Substitutions in a nanobody designed against a DUF2922 protein

The starting design was a 124-residue nanobody (VHH), modelled against a strand, a helix and the adjoining loops of a DUF2922 domain-containing protein from Companilactobacillus. All structures and binding effects described here were computed, not measured.

Target sequence: MKKLQLSFKTAAGKRRDLVLNYVKDDLDPLVVKNAMDKITASKIFEKDTVQLFAEVASAKYVQRTETEIFKTKLS

Starting nanobody, numbered sequentially rather than by an antibody scheme: QVQLVESGGGLVQPGGSLRLSCAASGFTFDDVAMNWVRQPPGKGLEWVSAIGRNPDYTYYADSVEGRFTIIRDNDKKMVYLQMTSLKTEDTAVYYCARVYQDEDDPDTYNIAPEGQGTQVTVSS

Here is the predicted structure of the unmutated complex.
Amino acid sequence: MKKLQLSFKTAAGKRRDLVLNYVKDDLDPLVVKNAMDKITASKIFEKDTVQLFAEVASAKYVQRTETEIFKTKLS
Amino acid sequence: QVQLVESGGGLVQPGGSLRLSCAASGFTFDDVAMNWVRQPPGKGLEWVSAIGRNPDYTYYADSVEGRFTIIRDNDKKMVYLQMTSLKTEDTAVYYCARVYQDEDDPDTYNIAPEGQGTQVTVSS
């Protein structure tokens, strides 16, 4: 199951991530960049009048795989 | 305790209209941005629209701009998606979603479906 992690900087220069779950796994990089630009141009996502996602930094797919080594039976 | 219940989906012909509803409970509705996302058959989620705490601030994906309108009613704790000029490519399960801060990482925010969604099928 893949997630799309969109990384931004806040107006103060700190890293802020927006994660979308269950995304399709072959998005065009230009489509992703354009969506992120729209996010930064909008004022939809703000906290205490400060934009959460002020500047585009990067985007990546994140996939987590777990391999169980052991599991106790007495639980 | 967060619940988002989507409704209003159905079968329509191309060019038709539908209005989707999302009933929200279990969180402070007025303090969060709300979103519509959709999942076309056999594909991943696609972000469709968003509306800020200030309803003057809206976003639409390019594929739906000019055809869909997102509306919120804070008194009723409802979000709506007014869809017009529907196309076959709009066929999907539609979910409303809130933006929420990750439990383990305060610098991360998530958008994910929390309800069962509502099916929209656009077919001749």

Binder residues D107, Y109 and I111 paired backbone to backbone with the target strand at D17, V19 and N21, and binder L45 did the same with target Y22. Binder A33, W47 and V99 gathered around target F45, while binder Y57 and Y59 lay against target K43, I44 and K38. Salt bridges joined binder R53 to target E46 and binder D62 to target K38. Each variant was built from and compared with the best design so far, called the parent.

After T28S/A33S/I111L, the binder was predicted to bind as before, and the parent was retained. Position 28 made no lasting target contact with either side chain, and S33 touched target F45 as alanine had. L111 kept the backbone bond to target V19, lost the one to N21 and shifted its packing from L18 to L20. Binder W47 picked up target L18, perhaps compensating.

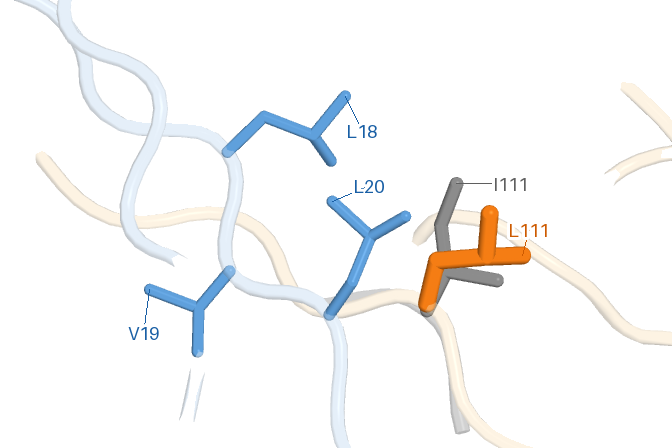
I111L beside target L18, V19 and L20, with the old side chain gray, the new one orange and target residues blue. In every panel, a dashed line is a polar contact in that particular model; the discussion ignores those that don't recur across predictions.

For N35R/Y57G/Y109K, predicted binding was greatly weakened relative to the parent. The variant could not be placed reliably on the target. In the parent, N35 only grazed target F45, but Y57 covered target K43 and I44, and Y109 met target R16, L52 and F53. Losing these aromatic rings was a plausible cause, although the bulky new arginine may also have contributed.

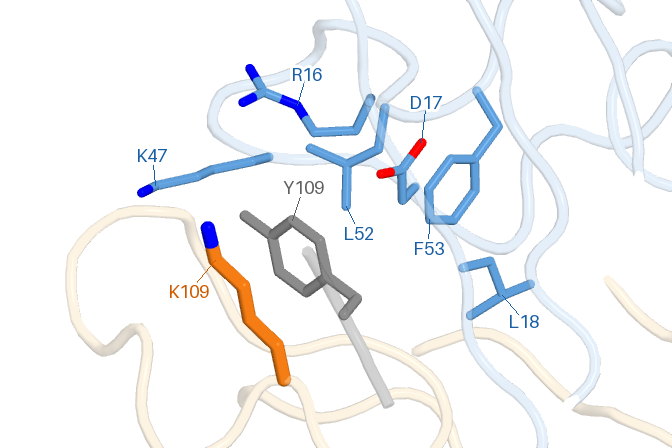
Y109K, with the variant laid onto the parent's pose, near target R16, D17, L18, K47, L52 and F53.

In the A33S/I111L variant, predicted recognition of the target was intact. S33 again met target F45, L111 again moved from target L18 to L20, and binder Q101 gained a hydrogen bond to target K47. These conservative substitutions brought no advantage and were not kept.

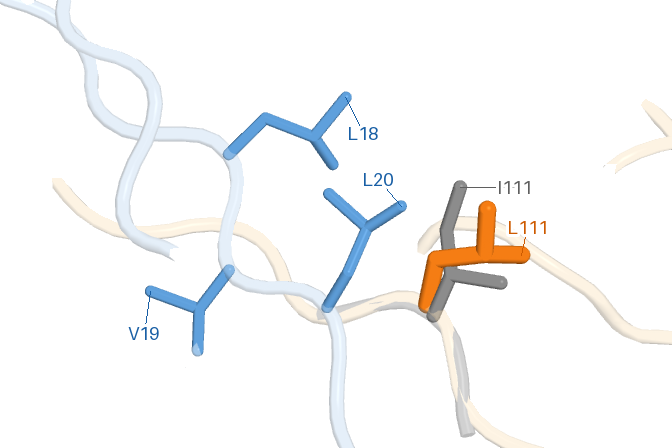
I111L with target L18, V19 and L20.

After T58I/Y59K, the binder was expected to bind more loosely. T58 had only brushed target I44, whereas Y59 had rested against target K38. A lysine facing another lysine could be repelled, but the variant gave no dependable structure in which to check this.

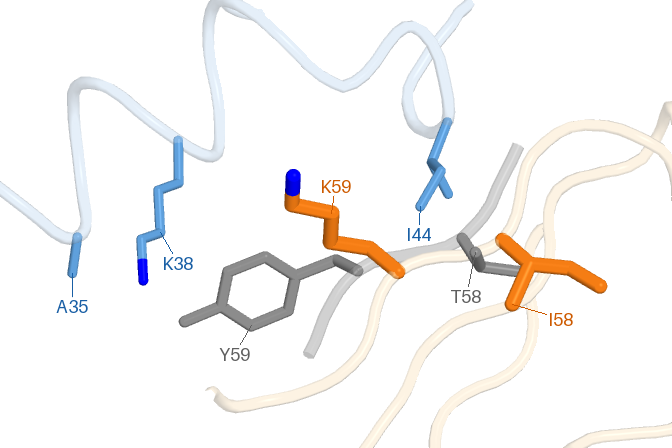
T58I and Y59K near target A35, K38 and I44.

For D107Y/I111L, computed binding was essentially unchanged, so the parent stood. Y107 kept the backbone bond to target D17 and leaned on target R16, which binder Y109 released. L111 shifted to target L20 as before. Backbone pairing needs no particular side chain, which may explain why so different a residue fitted at 107.

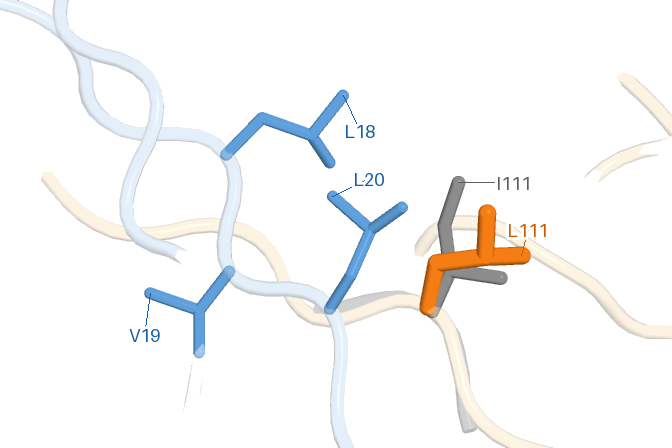
I111L alongside target L18, V19 and L20.

In the A112T variant, modelled recognition was about the same. Alanine had touched target N21, and threonine added a hydrogen bond to it and a contact with target Y22. The extra contacts gave no evident benefit, and alanine stayed.

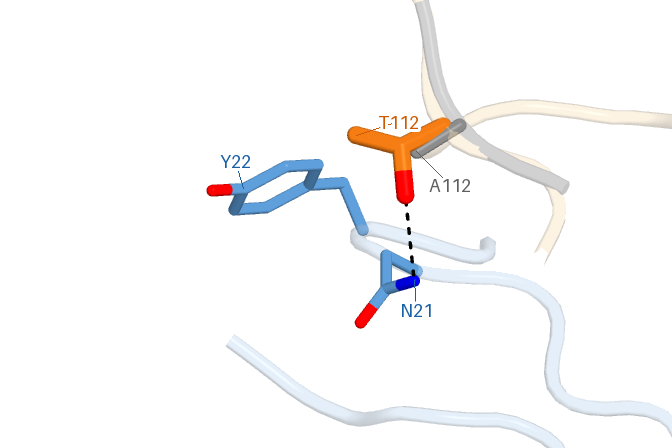
A112T beside target N21 and Y22.

After A33I, the binder was predicted to bind more tightly, and this variant became the parent. Alanine had reached only target F45, whereas isoleucine reached both I44 and F45. The larger branched side chain probably covered this hydrophobic patch more fully than alanine or serine could. Meanwhile, binder V99 left target F45, and binder R53 exchanged its salt bridge with target E46 for a hydrogen bond to that residue's backbone.

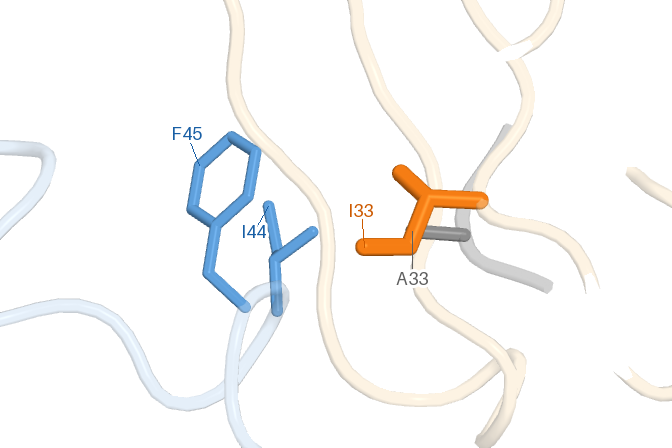
A33I beside target I44 and F45.

For T108Q, predicted binding was level with the new parent, and the substitution was dropped. Glutamine lay against target D17 and V19 just as threonine had. Elsewhere, the backbone of binder Y60 gained a hydrogen bond to target K38, but binder I111 lost one to target N21, and binder D105 approached the similarly charged target D17.

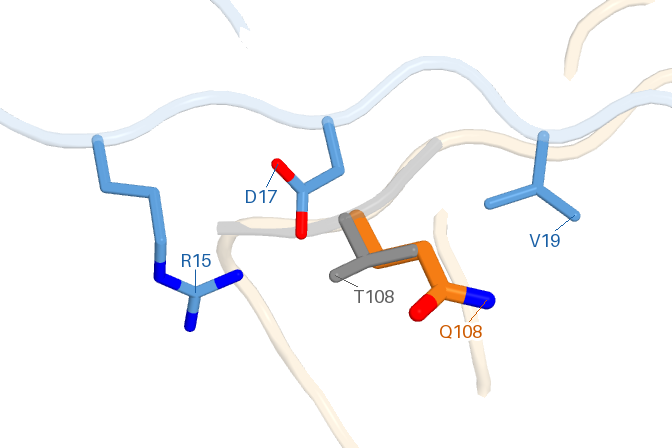
T108Q near target R15, D17 and V19.

In the Y109V/I111G variant, predicted recognition was far poorer, and no trustworthy binding arrangement emerged. In the parent, both positions paired with the target strand, while Y109 contacted target L52 and F53 and I111 contacted target L18 and L20. Valine has a shorter reach than tyrosine, and glycine lacks a side chain and loosens the backbone, so together they probably undermined both packing and pairing.

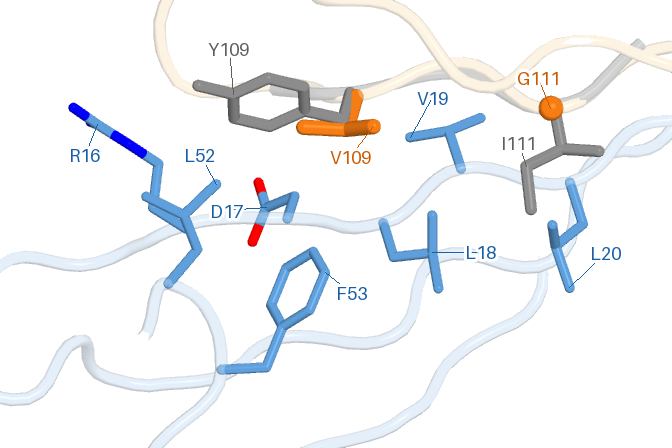
Y109V and I111G with target R16, D17, L18, V19, L20, L52 and F53.

After Y57H, the binder was expected to bind much as before. Histidine lay against target K43 and I44 as tyrosine had, suggesting that a smaller ring could do the same job. The parent kept its tyrosine.

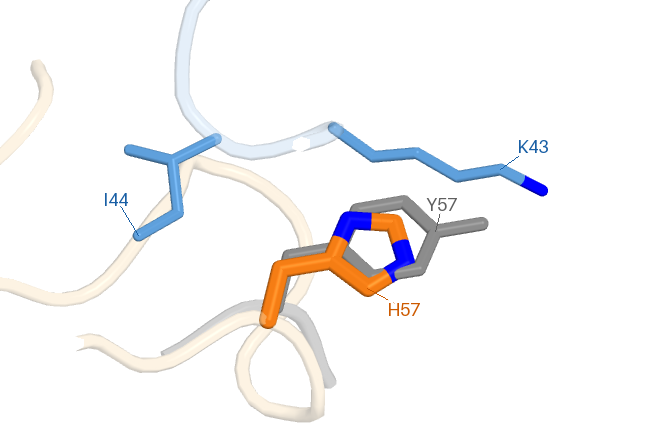
Y57H beside target K43 and I44.

For G52K, computed binding was sharply weakened. G52 had made only glancing contact with target I44, and the variant's position on the target was uncertain. There may have been too little room for a long side chain, or the binder loop may have needed a backbone shape that favors glycine.

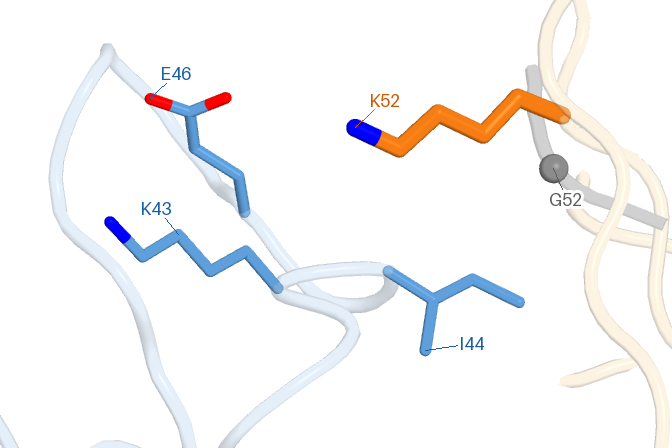
G52K near target K43, I44 and E46.

In the D56K/N110Y variant, predicted recognition was better, and both substitutions were carried forward. N110 had scarcely reached target V19 and N21, whereas Y110 settled against V19, a suitable nonpolar partner for a ring. Position 56 had no persistent target contact before or after. The new packing was the more visible explanation, but an effect of the charge reversal could not be excluded.

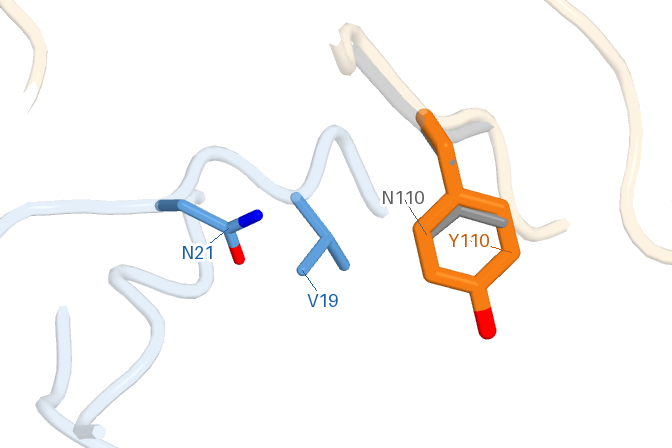
N110Y beside target V19 and N21.

After Y57R/Y59T/D107K, the binder was predicted to bind more tightly, and the variant became the parent. R57 gave up tyrosine's contact with target I44 but stayed against target K43 and hydrogen-bonded to its backbone. Where Y59 had rested on target K38, T59 bonded to that residue's backbone and touched target S42 and I44. K107 kept the backbone bond to target D17 but lost the salt bridge that aspartate had by then formed with target R16. Binder E65 also gained a salt bridge to target K38. This comparison alone could not divide the credit.

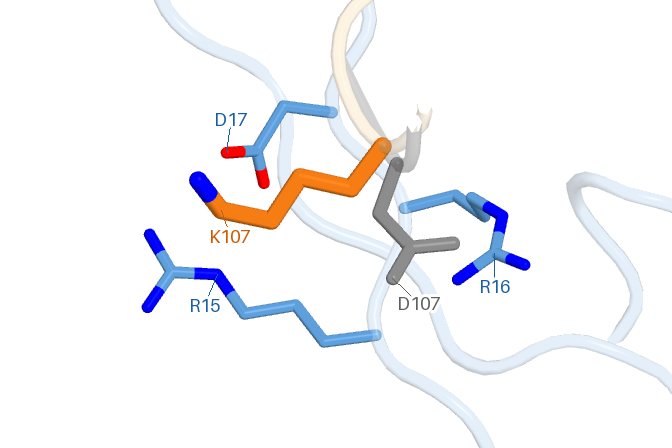
D107K near target R15, R16 and D17.

For K107D/Y110M, predicted binding was weakened relative to the parent. D107 restored the salt bridge with target R16, and M110 still touched target V19, so these contacts did not explain the decline. Methionine may have covered the valine less well than a ring, or the lost contact between binder W47 and target I39 may have mattered.

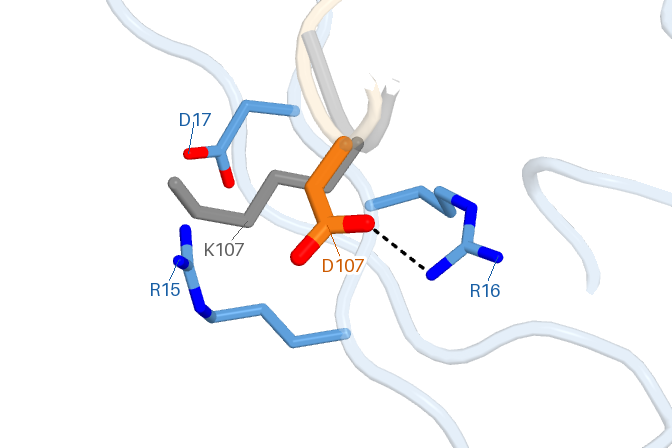
K107D near target R15, R16 and D17.

In the G52W/Y109H variant, modelled recognition was much poorer. W52 turned glycine's faint contact with target I44 into packing and a hydrogen bond to its backbone. H109 still paired with target D17 and V19 but no longer reached L52 and F53, and binder L45 and E46 lost their contacts with target K24. Either substitution could have been responsible, since earlier variants altered at each position had also fared badly.

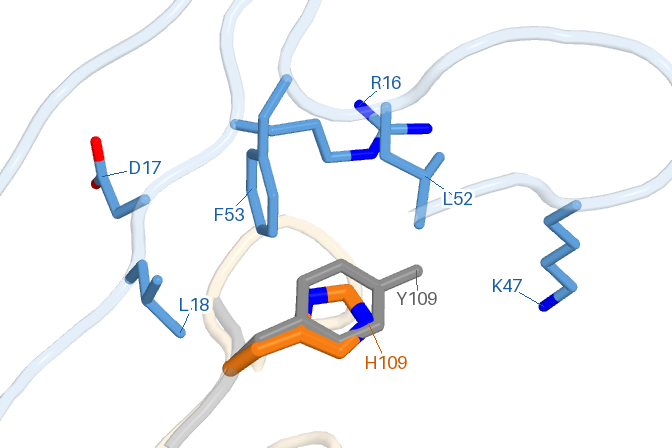
Y109H with target R16, D17, L18, K47, L52 and F53.

After R57Y, the binder was expected to bind far more loosely, and arginine was retained. Tyrosine regained target I44 but lost the hydrogen bond to the backbone of target K43. Binder W47, T59 and Q101 also lost contacts with target I39, S42 and K47, respectively. This single reversion showed that arginine mattered in this parent. Tyrosine and histidine had performed alike alongside Y59, so the preference may have depended on neighbors such as T59.

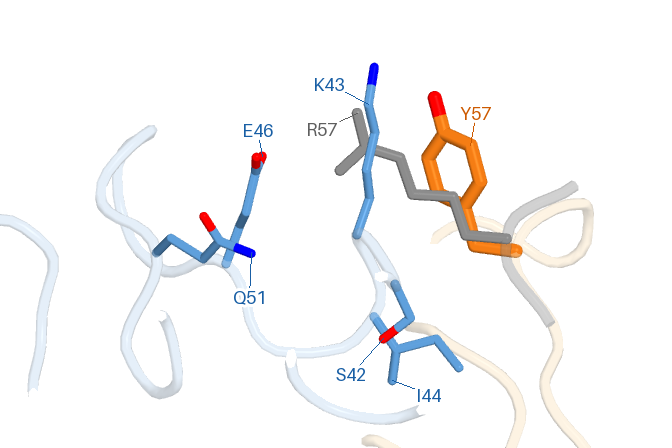
R57Y near target S42, K43, I44, E46 and Q51.

The best design overall carried A33I/D56K/Y57R/Y59T/D107K/N110Y. It was predicted to bind far better than the starting nanobody, and its interface was modelled with confidence.

Final sequence: QVQLVESGGGLVQPGGSLRLSCAASGFTFDDVIMNWVRQPPGKGLEWVSAIGRNPKRTTYADSVEGRFTIIRDNDKKMVYLQMTSLKTEDTAVYYCARVYQDEDDPKTYYIAPEGQGTQVTVSS

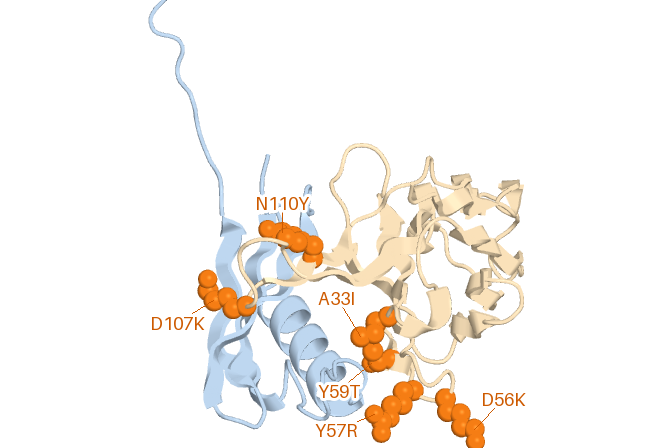
The whole final complex, with the target pale blue, the binder pale orange and side chains that differ from the start as orange spheres.

For this target, the predictions favored a binder that paired its backbone at 107, 109 and 111 with the target strand and covered the nonpolar surface around it. That meant tyrosine at 109 for target L52 and F53, and isoleucine or leucine at 111 near target L18 and L20. On the target's I44 and F45 loop, the clearest preferences were a branched hydrophobic residue at binder position 33 and, in the final setting, arginine at 57 reaching the backbone of target K43. Binder T59, K107 and Y110 were favored only as members of combinations, while binder L45, W47 and D62 supplied further contacts but were never varied.

The predictions argued against replacing binder G52 with a large residue, and against combinations that shrank Y109, stripped the side chain from 111 or placed lysine at 59, facing target K38. An added hydrogen bond or salt bridge was not, by itself, a dependable sign of better predicted binding.